The residue to watch on this target is a glutamate near the C-terminal end. It carries a full negative charge beside a stretch rich in alanine and glycine, so a binder can meet charge and bare, close-packed surface within a few residues of each other. The target is a nucleoside deaminase from Ornithinimicrobium avium, one of a family of enzymes that strip an amino group from nucleosides or their bases. Everything I describe here, structures and outcomes alike, is computed; nothing has been measured.

Here is the target, possibly one domain of the full protein: MNDAELLAAALQEARTGLGEGGVPIGAALAVDGRIVGTGRNRRVQQGSAIRHGETDCLENIGRLPASAYARATMATTLSPCDMCTGAVLLYKIPRLVIGENQNFYGGEDLLRQRGVEVVVLDDAECTAMMAGFIAENPELWNEDIGVQ

And here is the starting design, a minibinder of 67 residues: RSEREDEELKRRVKREAKEFFREVKRENPEMSFGEIMAKVYERFGTTDPNAYKYMGQALRELKEEYQ

Predicted structure:
């Protein structure tokens, strides 16, 4: 499985989230080139402060040994916030594929500094979907990233 | 893109989204509103943020019709 295919799984989660009225950010995790789980932002759907796309993905998968994380690639449709950056660092996930960072630029610098391989695909559909959401839901988006 | 072209895009996107939504709903009466809208976003996936905005507006209008 390549990076674009992994991102496509994350994008499908974002589409599902958008259909539910949620923040359209999705993620997927592959171990040894196989998807082991996916997730999406659940702020609206579950009233969650913690389940962003990346953290929801990890929670849905459940427990993995450190050796599995060491062989993983995560894809996310949008550059990760500080919380999700911390999860990637905590579990030492070595590789992160990002759909776009036009709508939000998060912890990419810290991830690279800590030795995580960060690949930004500049996916135009991820960008357009998120931009459309922000235009229609600016207060909800600000809430999701802790700003006023 | 002119205001006229944007209005034409808006009308077209909203019409197409609603028609596809209704088709899926007729064929899948048990499918949730959100599930069908995910199919709309997949079917009409685009690189234009305004199109996503207009699809969302169509969804809100449909929810009022089905309430």
């Amino acid at each position: 499985m390549n990076d674009a295919e992994l991102l496509a799984a994350a994008l499908q989660e974002a589409r599902t989230g958008l259909g539910e009225g949620g923040v359209p950010i999705g993620a997927a995790l592959a171990v040894d080139g196989r998807i082991v789980g996916t997730g999406r932002n659940r702020r609206v759907q579950q009233g969650s402060a913690i389940r962003h796309g990346e953290t929801d993905c990890l929670e849905n998968i459940g427990r993995l040994p450190a050796s599995a994380y060491a062989r993983a690639t995560m894809a996310t449709t949008l550059s990760p916030c500080d919380m999700c950056t911390g999860a990637v660092l905590l579990y030492k996930i070595p590789r992160l594929v990002i759909g776009e960072n036009q709508n939000f630029y998060g912890g990419e610098d810290l991830l690279r500094q800590r030795g995580v391989e960060v690949v930004v695909l500049d996916d135009a559909e991820c960008t357009a979907m998120m931009a459309g959401f922000i235009a229609e839901n600016p207060e909800l988006w600000n809430e999701d990233i802790g700003v006023q | 893109r002119s205001e006229r072209e944007d209005e034409e895009l808006k009308r077209r996107v909203k019409r197409e989204a609603k028609e596809f939504f209704r088709e899926v709903k007729r064929e899948n009466p048990e499918m949730s509103f959100g599930e069908i809208m995910a199919k709309v976003y997949e079917r009409f996936g685009t690189t234009d943020p305004n199109a996503y905005k207009y699809m969302g507006q169509a969804l809100r209008e449909l929810k009022e019709e089905y309430q």

That glutamate is the target's Glu136. In the starting model, the binder's Arg60 forms a salt bridge with it, and Lys53 lies against it. Elsewhere, the binder's Met37, Tyr41 and Glu42 cover the target's Arg15, Leu18 and Gly19. Between these regions, the binder's Thr47, Pro49 and Tyr52 meet the target's Ala124, Glu125, Ala128, Met129 and Ala131. Each variant below changes the parent sequence, meaning the best design so far.

We begin with P49V, in the binder's third helix. Pro49 rests against the target's Ala128 and Ala131, two small nonpolar residues, and valine is nonpolar too. The variant is predicted to impair binding severely, so the parent sequence stands. The model can't place Val49 with confidence, and the contacts don't say why a swap this mild should cost so much.

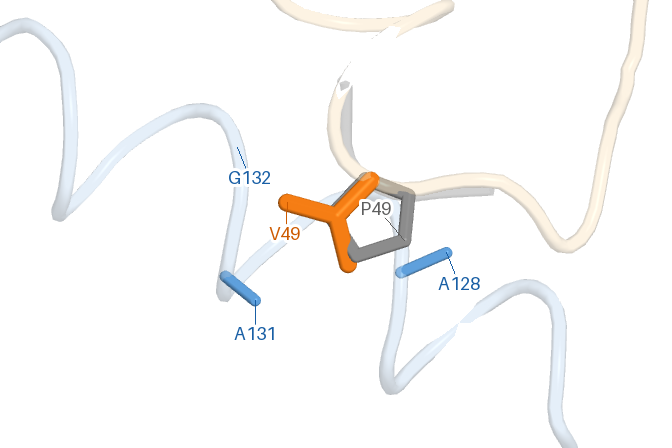
Close-up of P49V, with the old proline in gray, the new valine in orange, and the target's Ala128, Ala131 and Gly132 in blue. The close-ups each come from a single predicted structure, whose polar contacts are dashed; a bond that most other predictions lack is treated as absent in the text.

Next is R60Y, also in the third helix. It removes the arginine that forms the salt bridge with the target's Glu136 and puts an aromatic ring in its place. Predicted affinity falls, clearly though not drastically, and the parent sequence is kept. Tyr60 has no reliable placement. The likely reason is charge: tyrosine is neutral and can't replace the salt bridge.

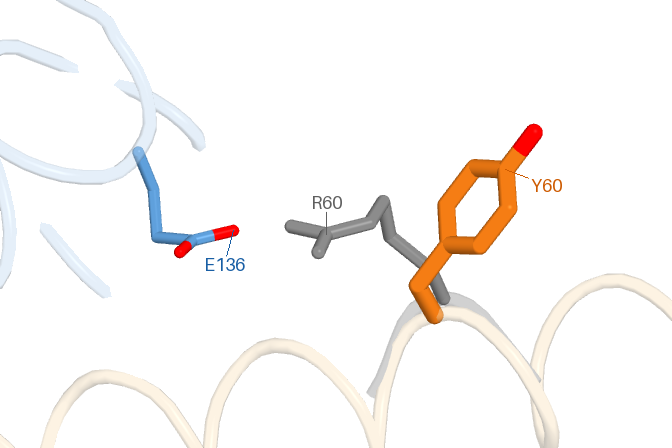
Close-up of R60Y, showing the target's Glu136.

The D48H mutation sits in the loop just before the third helix. Asp48 makes only slight contact with the target's Ala128. By the model, the variant is far less likely to bind, and we return to the parent sequence. His48 can't be positioned confidently, and so slight a starting contact doesn't explain so large a loss.

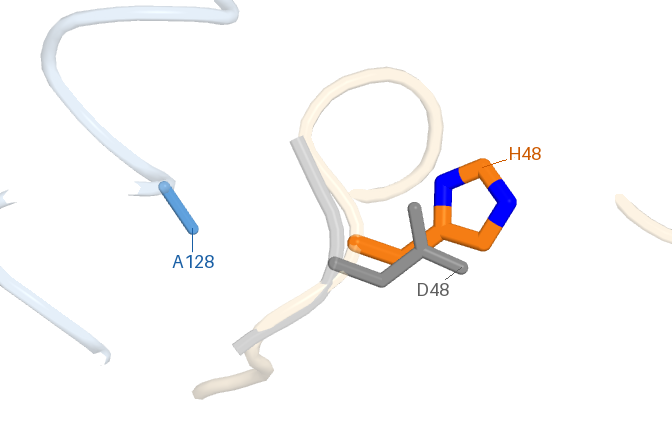
Close-up of D48H, showing the target's Ala128.

Now two mutations together in the second helix, Y41K and E42I. Tyr41 covers the target's Arg15, Leu18 and Gly19, while Glu42 lies against Arg15. Predicted affinity drops steeply, and the pair is dropped. Neither new side chain has a trustworthy position. One plausible reading is that the pair replaces an aromatic ring and an acid near the target's Arg15 with a positive charge and a greasy chain, but the two effects can't be separated here.

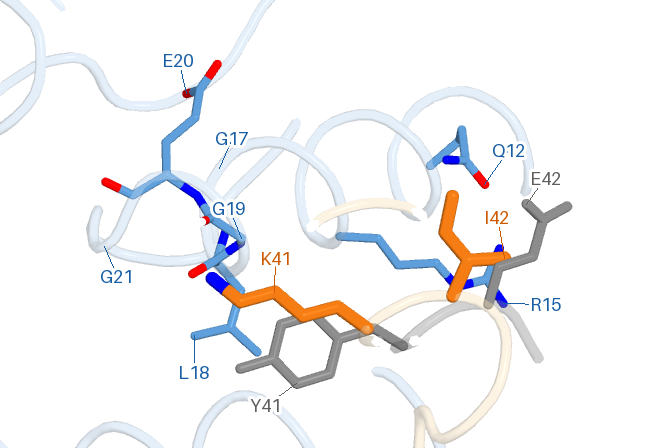
Y41K and E42I laid onto the earlier design's pose, with the target's Gln12, Arg15, Gly17, Leu18, Gly19, Glu20 and Gly21.

Another pair follows: G45S in the loop and Y52L in the third helix. Gly45 only grazes the target's Glu125. Tyr52 does more, with a hydrogen bond to Glu125 and packing against Ala128 and Met129. The variant is predicted to impair binding by a wide margin, and the parent sequence remains. The model commits to no position for Ser45 or Leu52. Leucine has neither a ring nor a hydroxyl, which may matter, though this pair alone can't assign the blame.

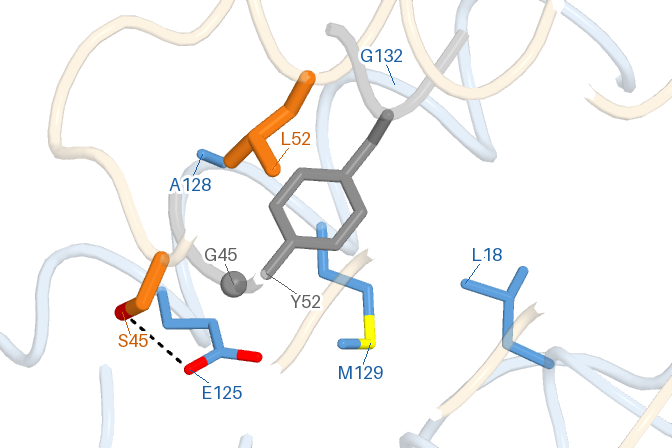
Close-up of Y52L and G45S, with the target's Leu18, Glu125, Ala128, Met129 and Gly132.

G56I is in the middle of the third helix. Gly56 has no side chain and no steady contact with the target. This time predicted affinity rises strongly, and G56I becomes part of the parent sequence. Ile56 now packs against the target's Leu18, Phe133 and Glu136. The binder's Tyr52 gains packing on Leu18 and Glu125, and Gln57 gains a hydrogen bond to Glu136. Probably the isoleucine supplies nonpolar bulk where the glycine offered none, next to a leucine and a phenylalanine.

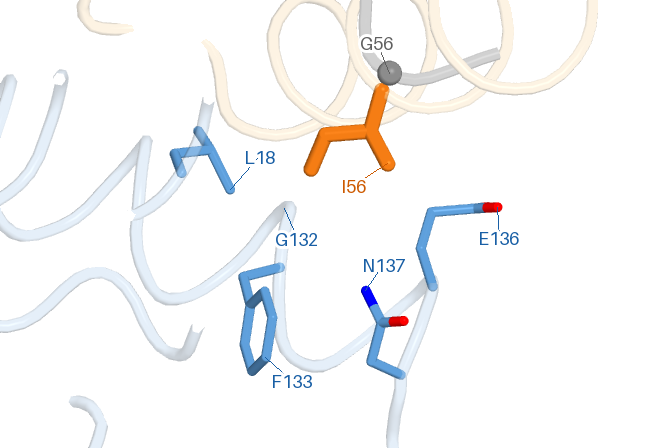
Close-up of G56I, with the target's Leu18, Gly132, Phe133, Glu136 and Asn137.

With Ile56 in place, we try K53R and Q57T together. Lys53 lies against the target's Glu136; Gln57 packs there too and hydrogen-bonds to it. Predicted affinity is essentially unchanged, so the parent sequence is left as it is. Arg53 forms a salt bridge with Glu136 and reaches Gly132 and Ala135, while Thr57 keeps its packing but loses the hydrogen bond. Tyr52 also loses its contact with the target's Leu18. Perhaps these gains and losses offset each other, but the pair doesn't let us weigh them separately.

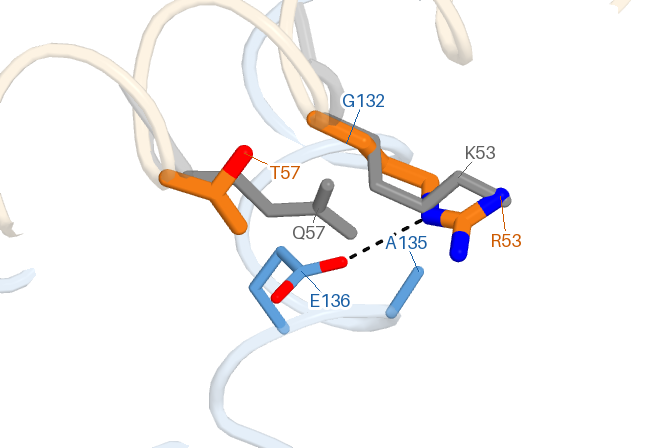
Close-up of K53R and Q57T, with the target's Gly132, Ala135 and Glu136.

The next variant joins E42K, in the second helix, to I56L, in the third. Glu42 lies against the target's Arg15, and Ile56 against Leu18, Phe133 and Glu136. The pair is far less likely to bind, by the model, and isn't carried forward. Neither Lys42 nor Leu56 can be placed with confidence. Lysine brings a positive charge towards the target's arginine, a reasonable suspect, but leucine's share is unknown.

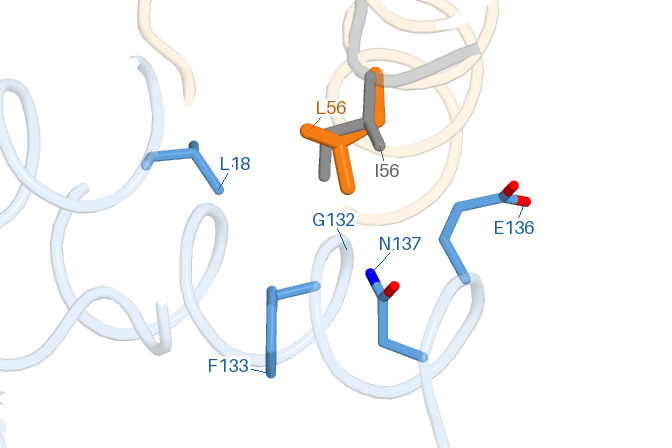
I56L laid onto the earlier design's pose, with the target's Leu18, Gly132, Phe133, Glu136 and Asn137.

T47N and Y52V come together next. Thr47 packs against the target's Ala124. Tyr52 now touches Leu18, Glu125, Ala128 and Met129, and hydrogen-bonds to Glu125. Predicted affinity falls heavily, and both mutations are set aside. Asn47 still rests on Ala124. Val52 keeps Ala128 and Met129 and picks up Gly132, but loses Leu18 and Glu125. A likely cause is that valine is smaller and has no polar group to offer the glutamate, though Asn47 may contribute.

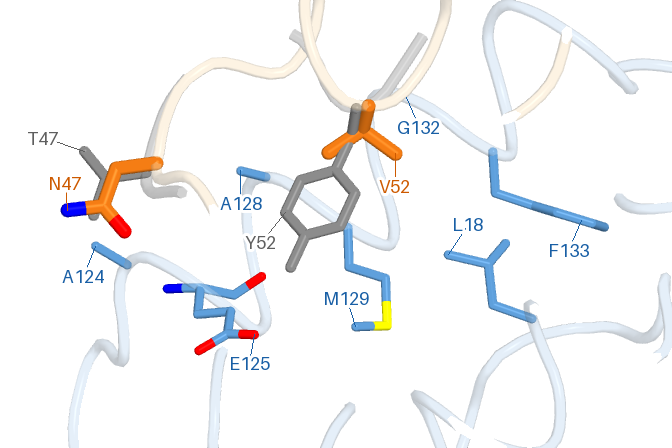
Close-up of Y52V and T47N, with the target's Leu18, Ala124, Glu125, Ala128, Met129, Gly132 and Phe133.

We return to the binder's position 60 with R60M. Arg60 still holds its salt bridge with the target's Glu136, and methionine is long and flexible but uncharged. The variant is predicted to impair binding badly, so arginine stays. Met60 makes only faint contact with Glu136 and Asn137. As with tyrosine here, the simplest inference is the missing positive charge.

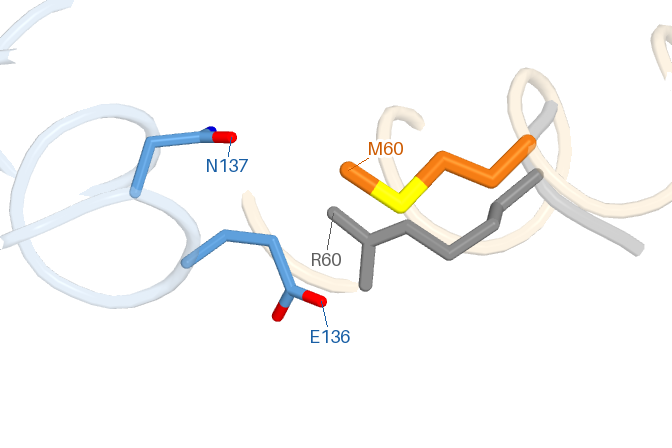
Close-up of R60M, with the target's Glu136 and Asn137.

E42K now appears alone. Again Glu42 starts out against the target's Arg15, an acid beside a base. Predicted affinity plunges, and the parent sequence is unchanged. Lys42 has no dependable position. Placing like charges near each other probably hurts. This one mutation is also enough to account for a large loss in the earlier pair with I56L, which leaves leucine at position 56 unjudged.

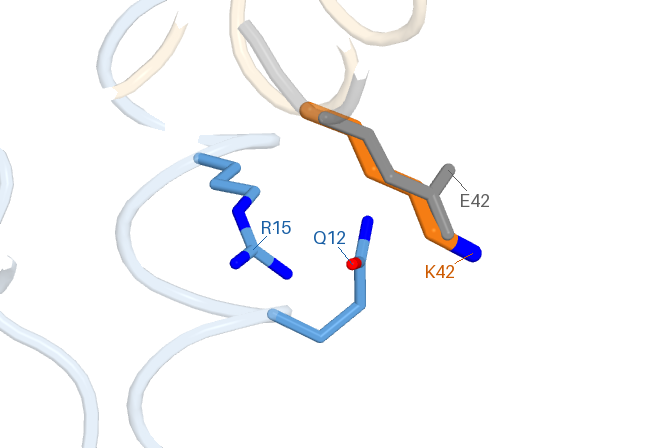
E42K laid onto the earlier design's pose, with the target's Gln12 and Arg15.

Y52E trades an aromatic side chain for an acid. Tyr52 spans the target's Leu18, Glu125, Ala128 and Met129 and hydrogen-bonds to Glu125. The model makes this variant much less likely to bind, and tyrosine is retained. Glu52 isn't confidently placed. The new negative charge would face a mostly nonpolar surface and the target's own Glu125, a poor match on both counts.

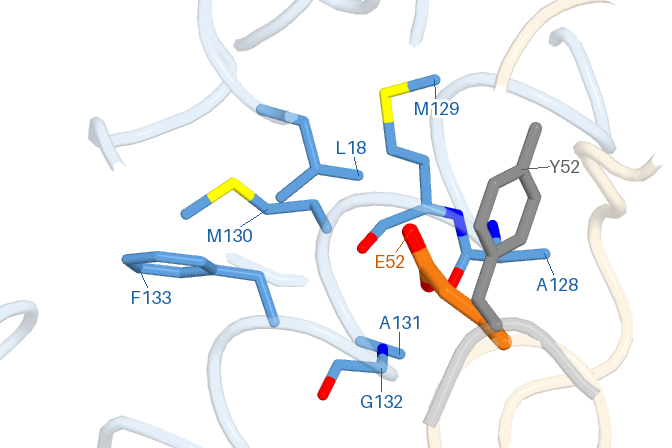
Y52E laid onto the earlier design's pose, with the target's Leu18, Ala128, Met129, Met130, Ala131, Gly132 and Phe133.

E42Y offers the target's Arg15 an aromatic ring in place of the acid that lies against it. Predicted binding suffers a large loss, and the parent sequence keeps Glu42. Tyr42 has no settled pose in the model. Isoleucine, lysine and tyrosine all lack glutamate's negative charge, so its loss beside an arginine is the reason that fits them all, although isoleucine was only seen together with Y41K.

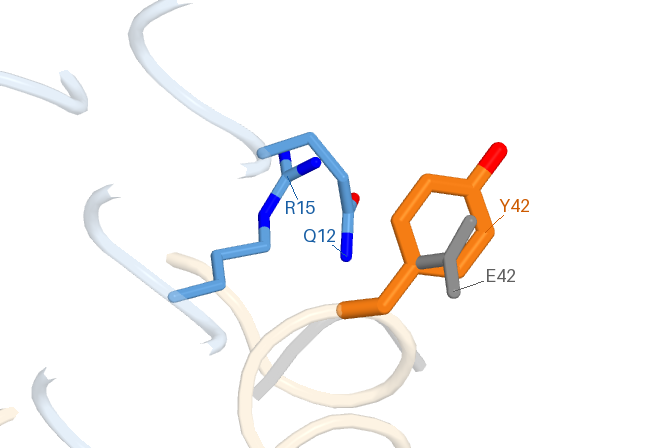
E42Y laid onto the earlier design's pose, with the target's Gln12 and Arg15.

I56S keeps a side chain at position 56 but makes it small and polar. Ile56 packs against the target's Leu18, Phe133 and Glu136. The variant is predicted to impair binding greatly, and isoleucine stays. Ser56 holds no steady contact, Tyr52 loses the target's Leu18, and Gln57 no longer packs on Glu136. Serine probably lacks the nonpolar bulk this spot rewards.

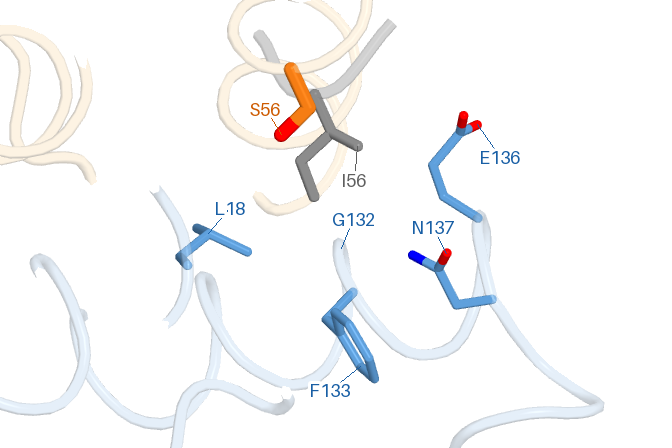
Close-up of I56S, with the target's Leu18, Gly132, Phe133, Glu136 and Asn137.

Two small changes come next, A38G in the second helix and P49A in the third. Ala38 just brushes the target's Arg15, Thr16 and Gly19; Pro49 packs against Ala128 and Ala131. Predicted affinity rises, a plain gain, and both mutations join the parent sequence. Gly38 still grazes Arg15 and Gly19, while Ala49 keeps only Ala128. Contacts shrink as the prediction improves, so they don't explain the gain, nor do they show which mutation earns it.

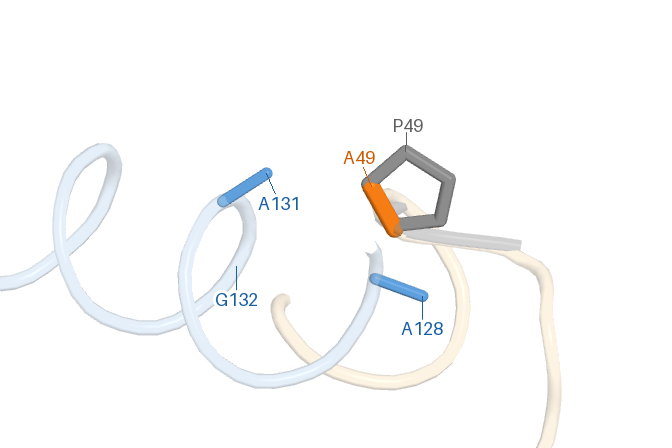
Close-up of P49A, with the target's Ala128, Ala131 and Gly132.

On this new parent sequence we test Y52I. Tyr52 still packs on the target's Leu18, Glu125, Ala128 and Met129, with its hydrogen bond to Glu125. By the model, binding becomes far less likely, and the mutation is rejected. Ile52 holds Ala128 and Met129 and adds Gly132, while Glu42 packs on Arg15, but Ala49 loses Ala128. Isoleucine is nonpolar enough for the alanine and methionine, yet it can't make tyrosine's hydrogen bond.

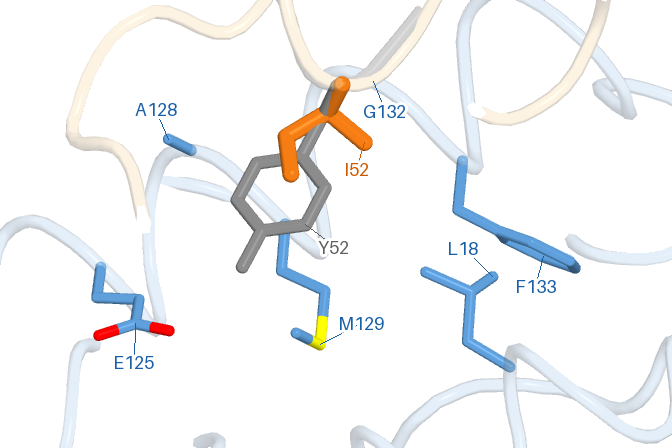
Close-up of Y52I, with the target's Leu18, Glu125, Ala128, Met129, Gly132 and Phe133.

T47N returns, now with I56R. Thr47 packs against the target's Ala124, and Ile56 against Leu18 and Glu136. Predicted affinity collapses, and neither mutation is kept. Both new side chains lack a confident placement. Arginine might have been expected to suit Glu136, but its charge sits poorly beside the target's Leu18. That is a guess, since Asn47 changes at the same time.

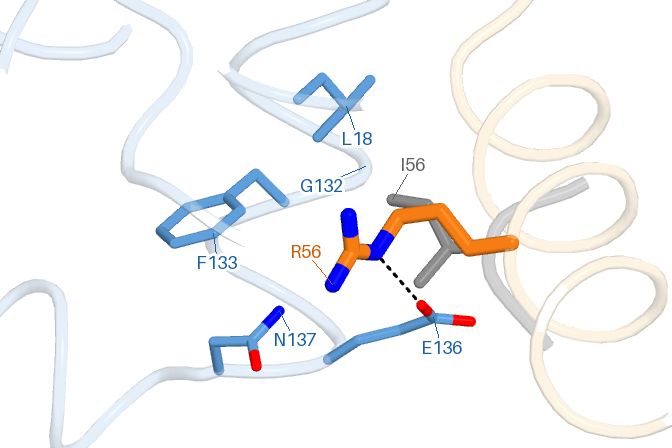
Close-up of I56R, with the target's Leu18, Gly132, Phe133, Glu136 and Asn137.

Y52V now stands alone, again replacing the tyrosine that packs on the target's Leu18, Glu125, Ala128 and Met129 and bonds to Glu125. It is predicted to impair binding severely, and the parent sequence holds. Val52 touches Ala128, Met129 and Gly132, and Ala49 gains Ala131. Even so, the contacts with Leu18 and Glu125 are gone, and valine has no polar group to restore the hydrogen bond.

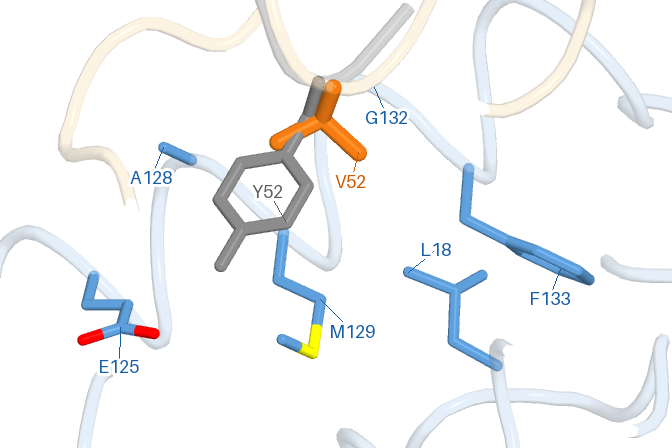
Close-up of Y52V, with the target's Leu18, Glu125, Ala128, Met129, Gly132 and Phe133.

D48P brings us back to the loop, where Asp48 barely meets the target's Ala128. Predicted affinity falls by a large amount, and the aspartate remains. Pro48 has no confident position. Histidine and proline both remove the acid, but the contacts give no clear reason why that matters.

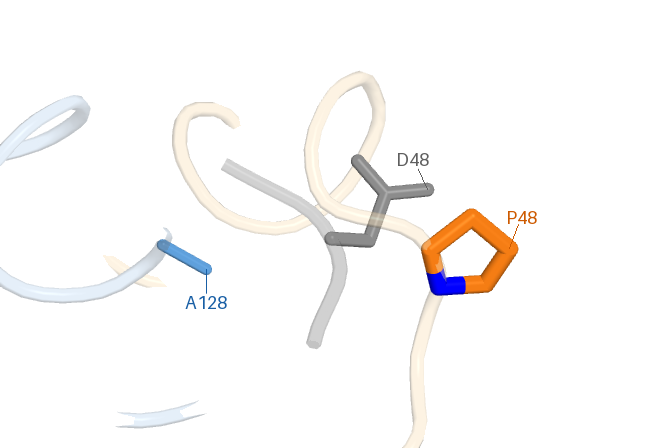
Close-up of D48P, with the target's Ala128.

The overall best design is therefore the starting sequence with G56I, A38G and P49A, predicted to bind far better than the start: RSEREDEELKRRVKREAKEFFREVKRENPEMSFGEIMGKVYERFGTTDANAYKYMIQALRELKEEYQ

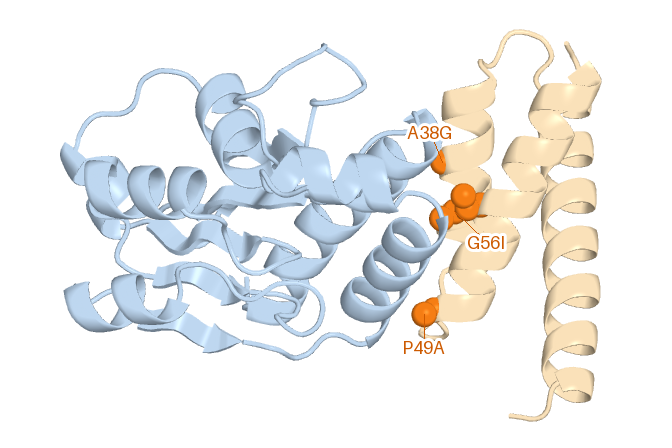
The whole final complex, target in pale blue and binder in pale orange, with the side chains that differ from the start as orange spheres.

So what does this target want from a binder? The predictions favor a positive charge facing the target's Glu136. Arginine at binder position 60 fills that role, and neither tyrosine nor methionine replaces it. Lys53 and Gln57 support it, and there the chemistry looks more forgiving, since arginine and threonine together change little.

At position 52, they favor tyrosine, which combines a broad nonpolar face for the target's Leu18, Ala128 and Met129 with a hydrogen bond to Glu125. Valine, isoleucine and glutamate each lose heavily on their own, and leucine does so alongside G45S. At position 56, isoleucine suits the nonpolar ground by Leu18. Glycine and serine are poorer; leucine and arginine were tried only in company, so their own effects stay open.

Near the target's Arg15, keep the acid at position 42 and avoid lysine or tyrosine. In the final model Glu42 has no listed contact, so that advice rests on the predicted losses in an earlier parent sequence. Tyr41 and Met37 cover Leu18 and Gly19 nearby, but Tyr41 was changed only as part of a pair, and Met37 never.

Finally, Asp48 is best left alone, though its contacts don't explain why. At position 49, valine is disfavored, while alanine is accepted together with A38G, so the credit for that gain remains shared.